The target is a DUF1146 domain-containing protein from Enterococcaceae.

Target sequence: MSVFGVDALVRIMSHFVFIYLTFWAINSLRLDILFKKGIQYDRQIKLAYVFLSVAIGFQVSNFFLEVIFLVRNFFEGMIV

Starting minibinder: NEEERRREREEARREIEEDFEIALGVLKAFAEFQELYIKYDSAKLPGPLGELQAKVLGKILEILVKILEKIMDAIYELQLKIVDAIYD

Computed backbone of the complex, before any changes:
Amino acid sequence: MSVFGVDALVRIMSHFVFIYLTFWAINSLRLDILFKKGIQYDRQIKLAYVFLSVAIGFQVSNFFLEVIFLVRNFFEGMIV
Amino acid sequence: NEEERRREREEARREIEEDFEIALGVLKAFAEFQELYIKYDSAKLPGPLGELQAKVLGKILEILVKILEKIMDAIYELQLKIVDAIYD
Repeated sequence: MSVFGVDALVRIMSHFVFIYLTFWAINSLRLDILFKKGIQYDRQIKLAYVFLSVAIGFQVSNFFLEVIFLVRNFFEGMIV
Repeated sequence: NEEERRREREEARREIEEDFEIALGVLKAFAEFQELYIKYDSAKLPGPLGELQAKVLGKILEILVKILEKIMDAIYELQLKIVDAIYD
């Protein structure tokens, strides 16, 4: 029964959601077509998509969480 | 040949629409989850202050979600244009 566990769950879910949405967005750009000049690199291109999705999605998730966290900290700082 | 290309184009467009609907559903489900968390977390503050925090955070969430939806719509439309160009 840990309140800390709820905060951790929220962070984890946010990261996964934004990583997925980033992967969806990157796939929609069809970057694999641009890399098809060297057909033998198809597996490496897919790994690059996964790596980019994680890197970008994590940063986007942190932005959303930080905005919410900073506003929350402002209100909590008003408790005297 | 041309009929076959037309069928392949329509199938690709259908897949794009389905993927977009799933992604949009994920965003909306996430927004609902975040709204619940905002109310839960805001309830920890004294009544009037907690209500203000929930209102402010709720508005911020609404704006961020709307921005994301517009970006996703633009990406979806771009996907359709790319498919149409490929099968043209």

All structures and binding effects here are computed predictions, not measurements.

The first variant, L49I+V56I, alters two residues in the binder's second helix. Both rest on target Phe75, and Leu49 also reaches Met78 and Ile79. With these mutations introduced, predicted affinity holds about steady. Both isoleucines keep Phe75, so the lost reach to Met78 and Ile79 seems dispensable. The starting design remains the current lead, and only variants that improve on it are carried forward.

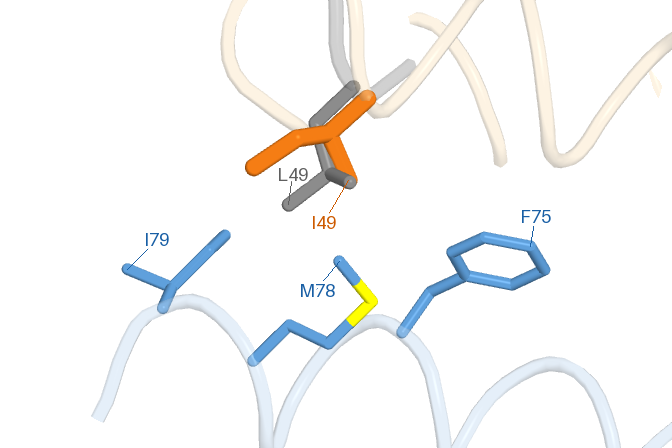
L49I, with the old side chain gray, the new one orange, and target Phe75, Met78 and Ile79 blue. The close-ups each come from a single predicted structure, whose polar contacts are dashed; the text follows the consensus of the predictions, so the two can differ.

Consider V26A+I75E. Binder Val26 sits against target Val17 and Tyr20, and binder Ile75 against Trp24 and Ala25. Relative to the current lead, modelled affinity is lowered. Ala26 loses Val17, while Glu75 loses Ala25 and brings a charge to a nonpolar patch. Either could be responsible.

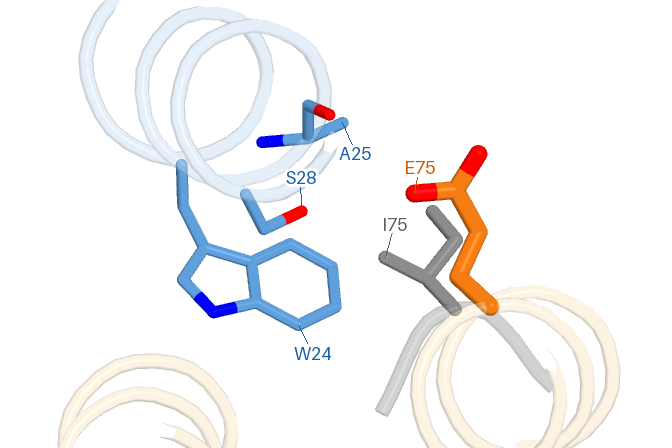
I75E beside target Trp24, Ala25 and Ser28.

F30S+L45F+L64V changes binder Phe30, which covers target Ser14, Val17 and Phe18, loop residue Leu45, which meets Ile79, and Leu64, which meets target Phe64. For this variant, computed binding strength shrinks. Phe45 adds target Arg72 and Glu76 and Val64 keeps its partner, but Ser30 holds only Val17. Losing the large ring at 30 is the likeliest cost.

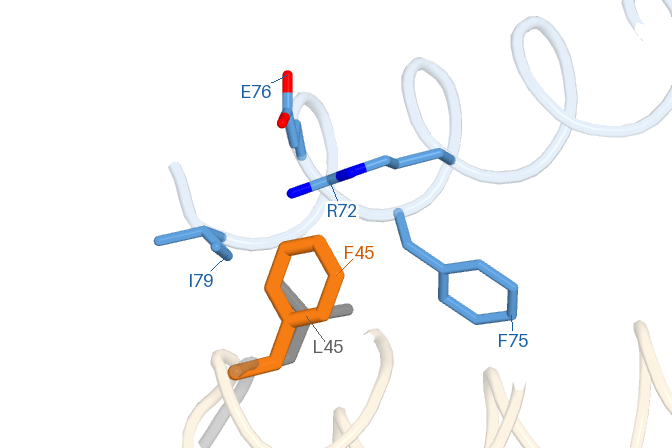
L45F with target Arg72, Phe75, Glu76 and Ile79.

F30M+L57Y+I75W replaces the same Phe30, along with binder Leu57, on target Ile68 and Val71, and Ile75, on Trp24 and Ala25. Edited this way, the binder is expected to bind less strongly. Met30 trades target Ser14 for Met13 and Phe64, and Trp75 adds Leu29 and hydrogen bonds to Ser28 and the Ala25 backbone. Tyr57, however, loses Val71. Poorer fit may outweigh the added contacts, though no single mutation can be blamed.

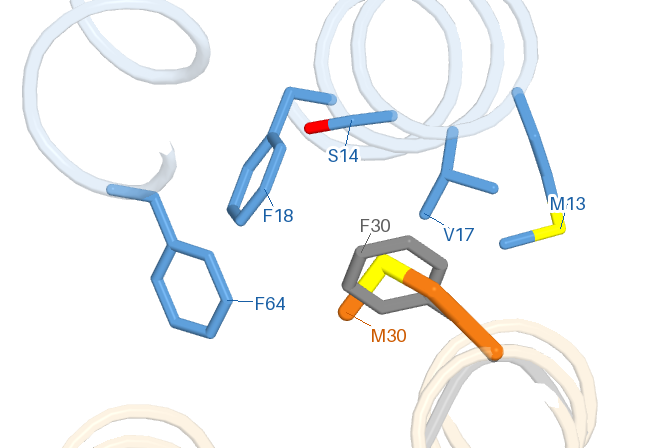
F30M among target Met13, Ser14, Val17, Phe18 and Phe64.

Next comes F33L+D41E+Q53A. Binder Phe33 lies on target Val10 and Met13, Asp41 forms a salt bridge with Arg72, and Gln53 touches Arg72 and Phe75. Per the model, the combination probably lowers affinity. Glu41 keeps the salt bridge, but Leu33 only grazes Met13, Ala53 loses Arg72, and binder Leu27 slips off target Leu21. Thinner packing is a plausible cause.

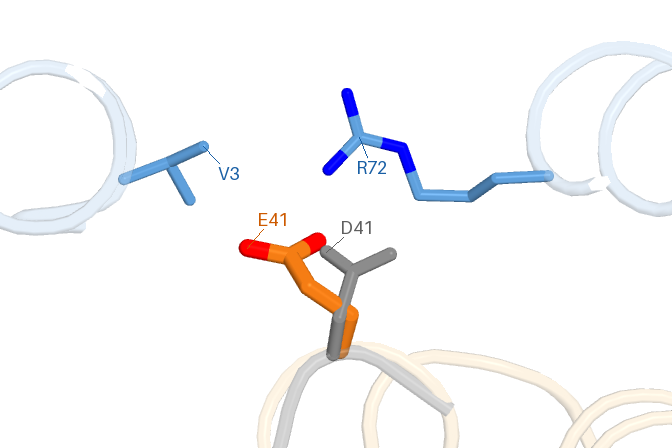
D41E with target Val3 and Arg72.

L64A+I75V trims binder Leu64, next to target Phe64, and Ile75, next to Trp24 and Ala25. For this pair, predicted binding is roughly steady. Ala64 has no lasting contact, so the leucine appears expendable. Val75 keeps both partners, suggesting that a compact, branched hydrophobic residue is enough there.

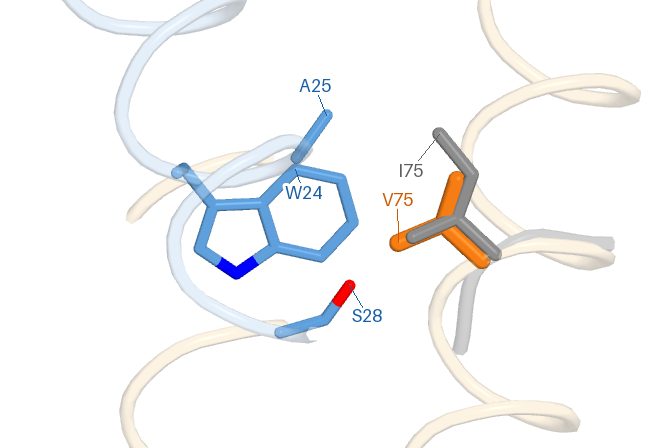
I75V beside target Trp24, Ala25 and Ser28.

In F20L+A23Q+I60V, binder Phe20 and Ala23 start out against target Trp24, while Ile60 brushes Val67 and Val71. With the mutations in place, modelled affinity hardly moves. Leu20 and Gln23 keep Trp24, Gln23 hydrogen-bonds to target Tyr20, and Val60 skims Val67. The new hydrogen bond may merely repay the cost of displacing water.

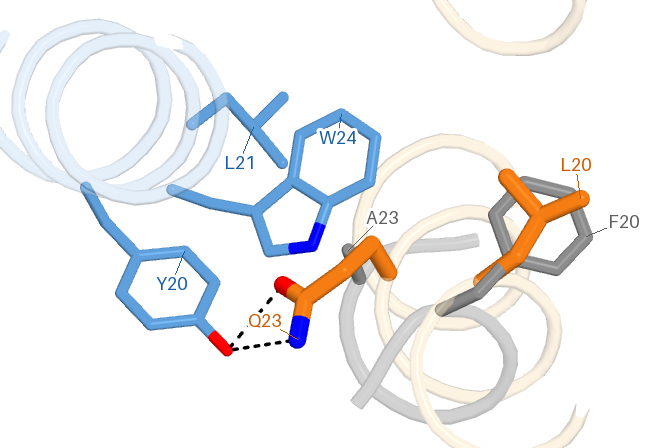
A23Q and F20L with target Tyr20, Leu21 and Trp24.

Now take Y37L+M72Y. Binder Tyr37 lies against target Val6 and Val10 and hydrogen-bonds to Asp7 and Arg72, while binder Met72 touches Trp24. Compared with the current lead, predicted affinity is sharply lowered. The model cannot place this binder reliably, so its contacts are unknown. Leucine lacks tyrosine's ring and hydroxyl, and a rigid tyrosine at 72 might crowd Trp24, but the two effects cannot be separated.

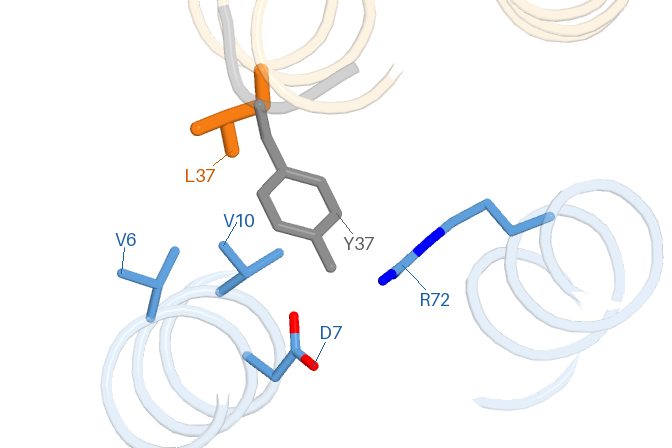
Y37L with target Val6, Asp7, Val10 and Arg72.

P46K+I60T puts polar residues in place of binder Pro46, which meets target Ile79 from the loop, and Ile60, at the edge of Val67 and Val71. Computed binding strength persists at about the same level. Lys46 finds no stable partner and Thr60 stays peripheral, so neither site seems to contribute much. Binder Tyr37 also loses its hydrogen bond to Arg72, hinting that this bond is not essential.

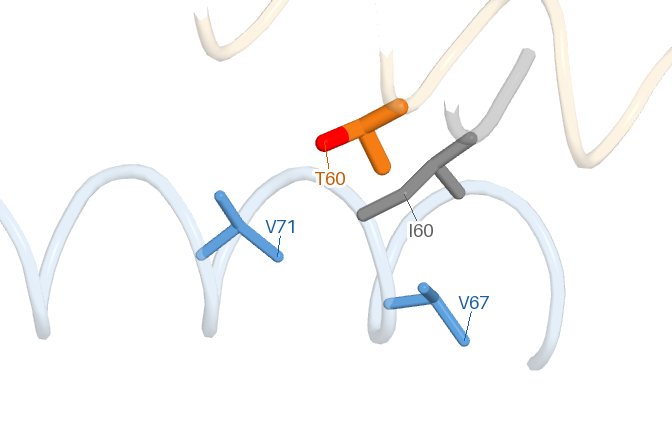
I60T near target Val67 and Val71.

L52W+L57W+I86W enlarges binder Leu52, on target Phe75, Leu57, on Ile68 and Val71, and Ile86, which just reaches Ile33. So mutated, the binder is predicted to hold the target less tightly. Trp52 adds Met78 and Trp86 settles against Ile33, but Trp57 loses Val71, as tyrosine did. That repetition suggests aromatic rings fit position 57 poorly, although neither was tried alone.

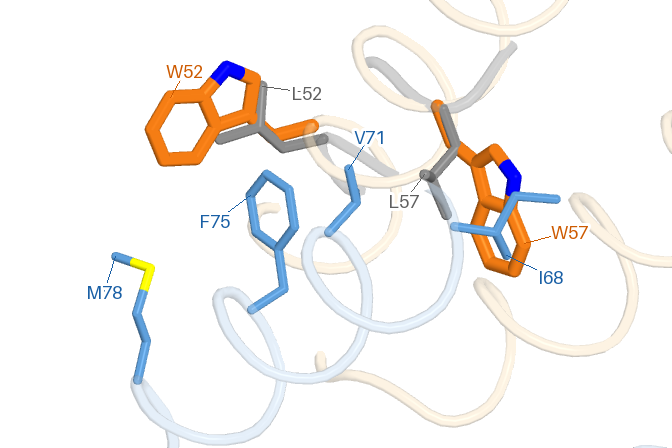
L57W and L52W with target Ile68, Val71, Phe75 and Met78.

E8L+F20Y changes binder Glu8, which has no regular target contact, and Phe20, which leans on target Trp24. According to the model, this probably leaves affinity much as it was. Leu8 remains unengaged, and the new tyrosine keeps Trp24. Since leucine also served at 20, some nonpolar surface may be all that is needed.

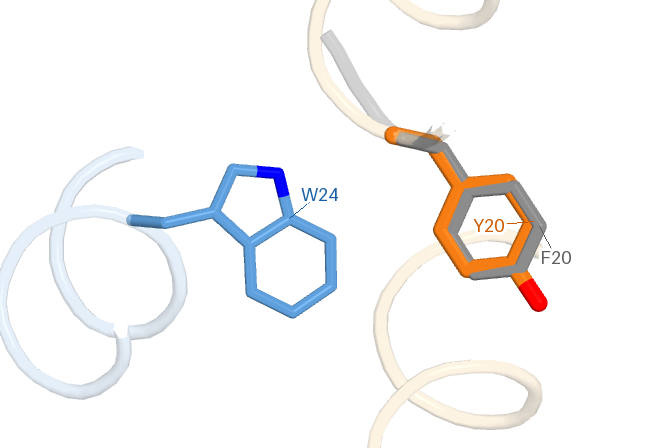
F20Y beside target Trp24.

A23T+K44M+Y76R involves binder Ala23, against target Trp24, Tyr76, which grazes that ring, and Lys44, which has no consistent partner. Here, expected binding is about level. Thr23 hydrogen-bonds to target Tyr20 and Trp24, while Met44 and Arg76 make no lasting contact. Again, polar bonds from position 23 seem to bring little net gain.

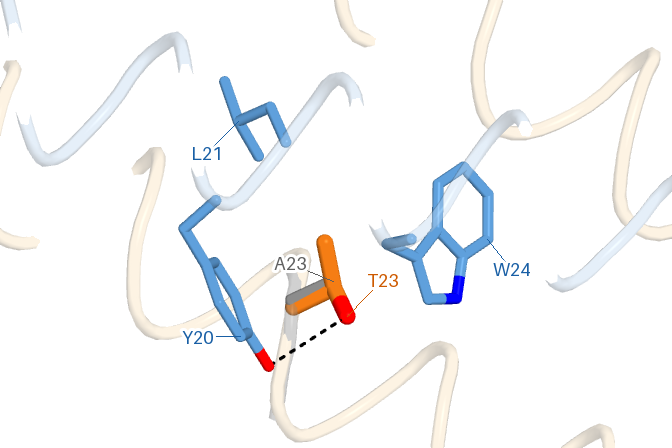
A23T with target Tyr20, Leu21 and Trp24.

K44F+Q53Y puts rings in place of the binder's unengaged Lys44 and of Gln53, which touches target Arg72 and Phe75. With both introduced, computed affinity stays about the same. Phe44 finds no partner, and Tyr53 keeps the old contacts while adding Val71. The contacts do not explain why that brings no benefit.

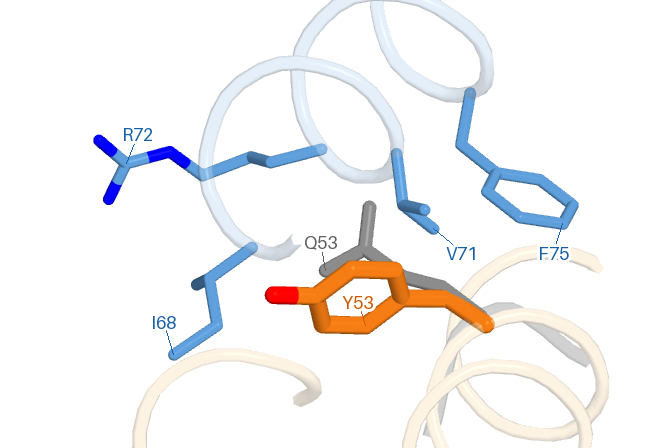
Q53Y among target Ile68, Val71, Arg72 and Phe75.

Consider I22V+I60V, where binder Ile22 only brushes target Tyr20, and Ile60 does the same with Val67 and Val71. Against the current lead, predicted affinity is neither clearly raised nor lowered. Val22 still skims Tyr20 and Val60 skims Val67. The missing carbons probably buried little surface.

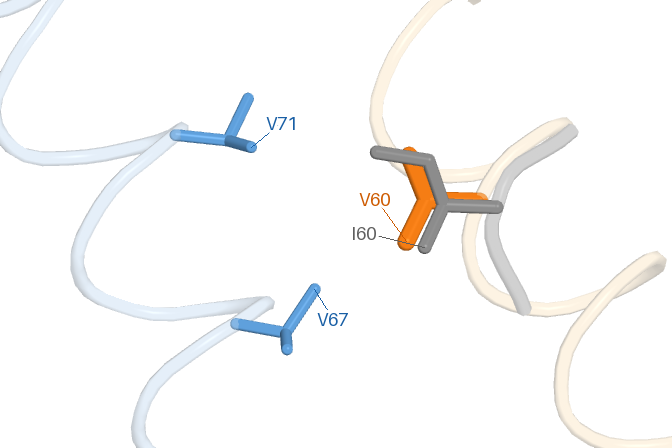
I60V near target Val67 and Val71.

D19Q+Q79H changes binder Asp19, on the fringe of target Tyr20 and Trp24, and Gln79, which rests on Ser28. For this variant, modelled binding strength grows. Gln19 stays on the fringe, while His79 keeps Ser28 and reaches Arg30 in a target loop. Binder Ala23 also gains target Tyr20. The flat histidine ring may offer the arginine a good packing surface, though removing the charge at 19 could matter too. This becomes the current lead, and both mutations are carried forward.

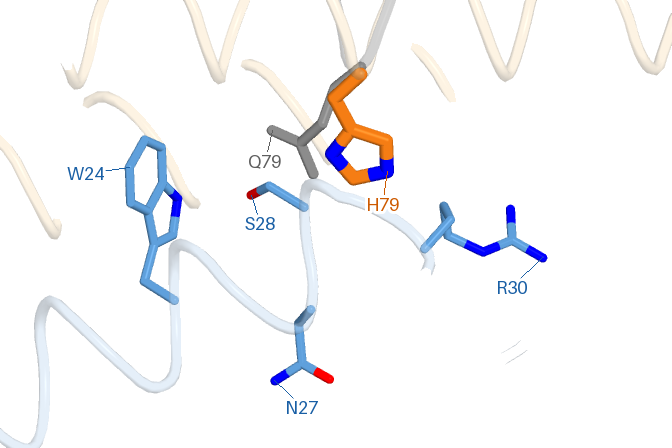
Q79H with target Trp24, Asn27, Ser28 and Arg30.

On that background, Q34L+L64A+D88S alters binder Gln34 and Leu64, both against target Phe64, and the terminal Asp88, which has no stable contact. Predicted binding is higher, and all three mutations are kept. Leu34 lies on Phe64, Ala64 only grazes it, and Ser88 stays free. Binder Phe30 trades target Phe18 for Met13 and Phe33 gains Leu9, while target Arg72 loses its salt bridge with Asp41 and its contact with Gln53. Leucine plausibly suits the Phe64 ring better than a polar amide does. L64A was earlier part of a neutral variant, which points toward Q34L without isolating it.

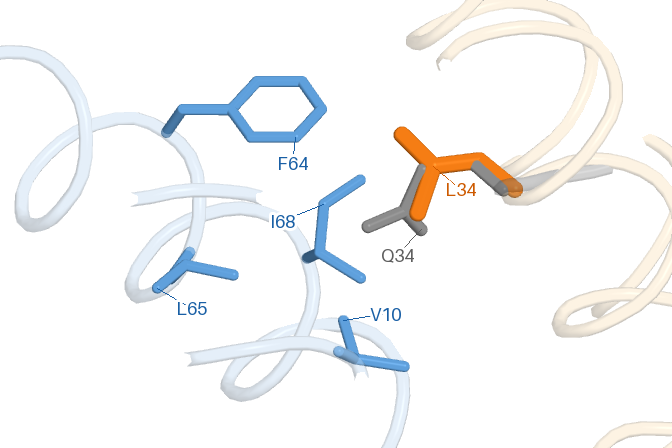
Q34L among target Val10, Phe64, Leu65 and Ile68.

The best design overall carries D19Q+Q34L+L64A+Q79H+D88S. It is predicted to bind far better than the start, with a confidently modelled interface.

Final sequence: NEEERRREREEARREIEEQFEIALGVLKAFAEFLELYIKYDSAKLPGPLGELQAKVLGKILEIAVKILEKIMDAIYELHLKIVDAIYS

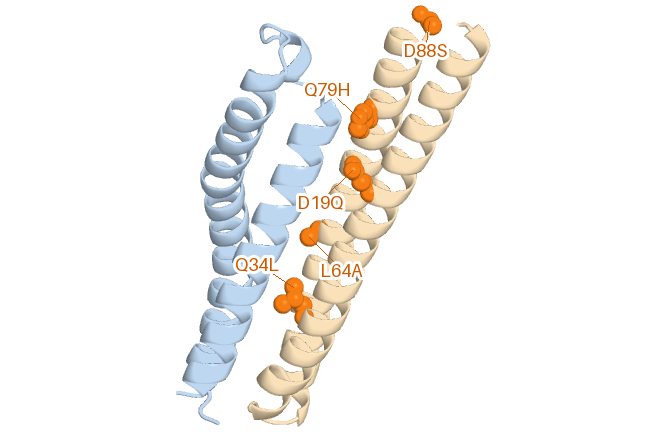
The whole final complex, with the target pale blue, the binder pale orange, and side chains that differ from the start as orange spheres.

The predictions favor a binder that lays well-fitted hydrophobic side chains along this target's helices. On the binder's first helix, that means Val26 on target Val17 and Tyr20, aromatic Phe30 and Phe33 over the stretch from Leu9 to Val17, and Leu34 on Phe64. It also means Tyr37, whose ring covers target Val6 and Val10 while its hydroxyl reaches Asp7. On the second helix, the predictions favor aliphatic Leu57 against target Ile68 and Val71, flexible Met72 and a branched isoleucine or valine at 75 against Trp24, and His79 beside Ser28 and Arg30.

Binder positions 20, 23, 44, 46 and 60 tolerate the substitutions tried, and alanine suffices at 64. Extra hydrogen bonds from position 23 bring no evident gain, and the salt bridge to target Arg72 appears optional. The changes to avoid are shrinking binder residue 26, removing the rings at 30, 33 or 37, placing aromatics at 57 or 72, and putting a charge or a bulky ring at 75. Each was tried alongside other mutations, so its individual cost remains an inference.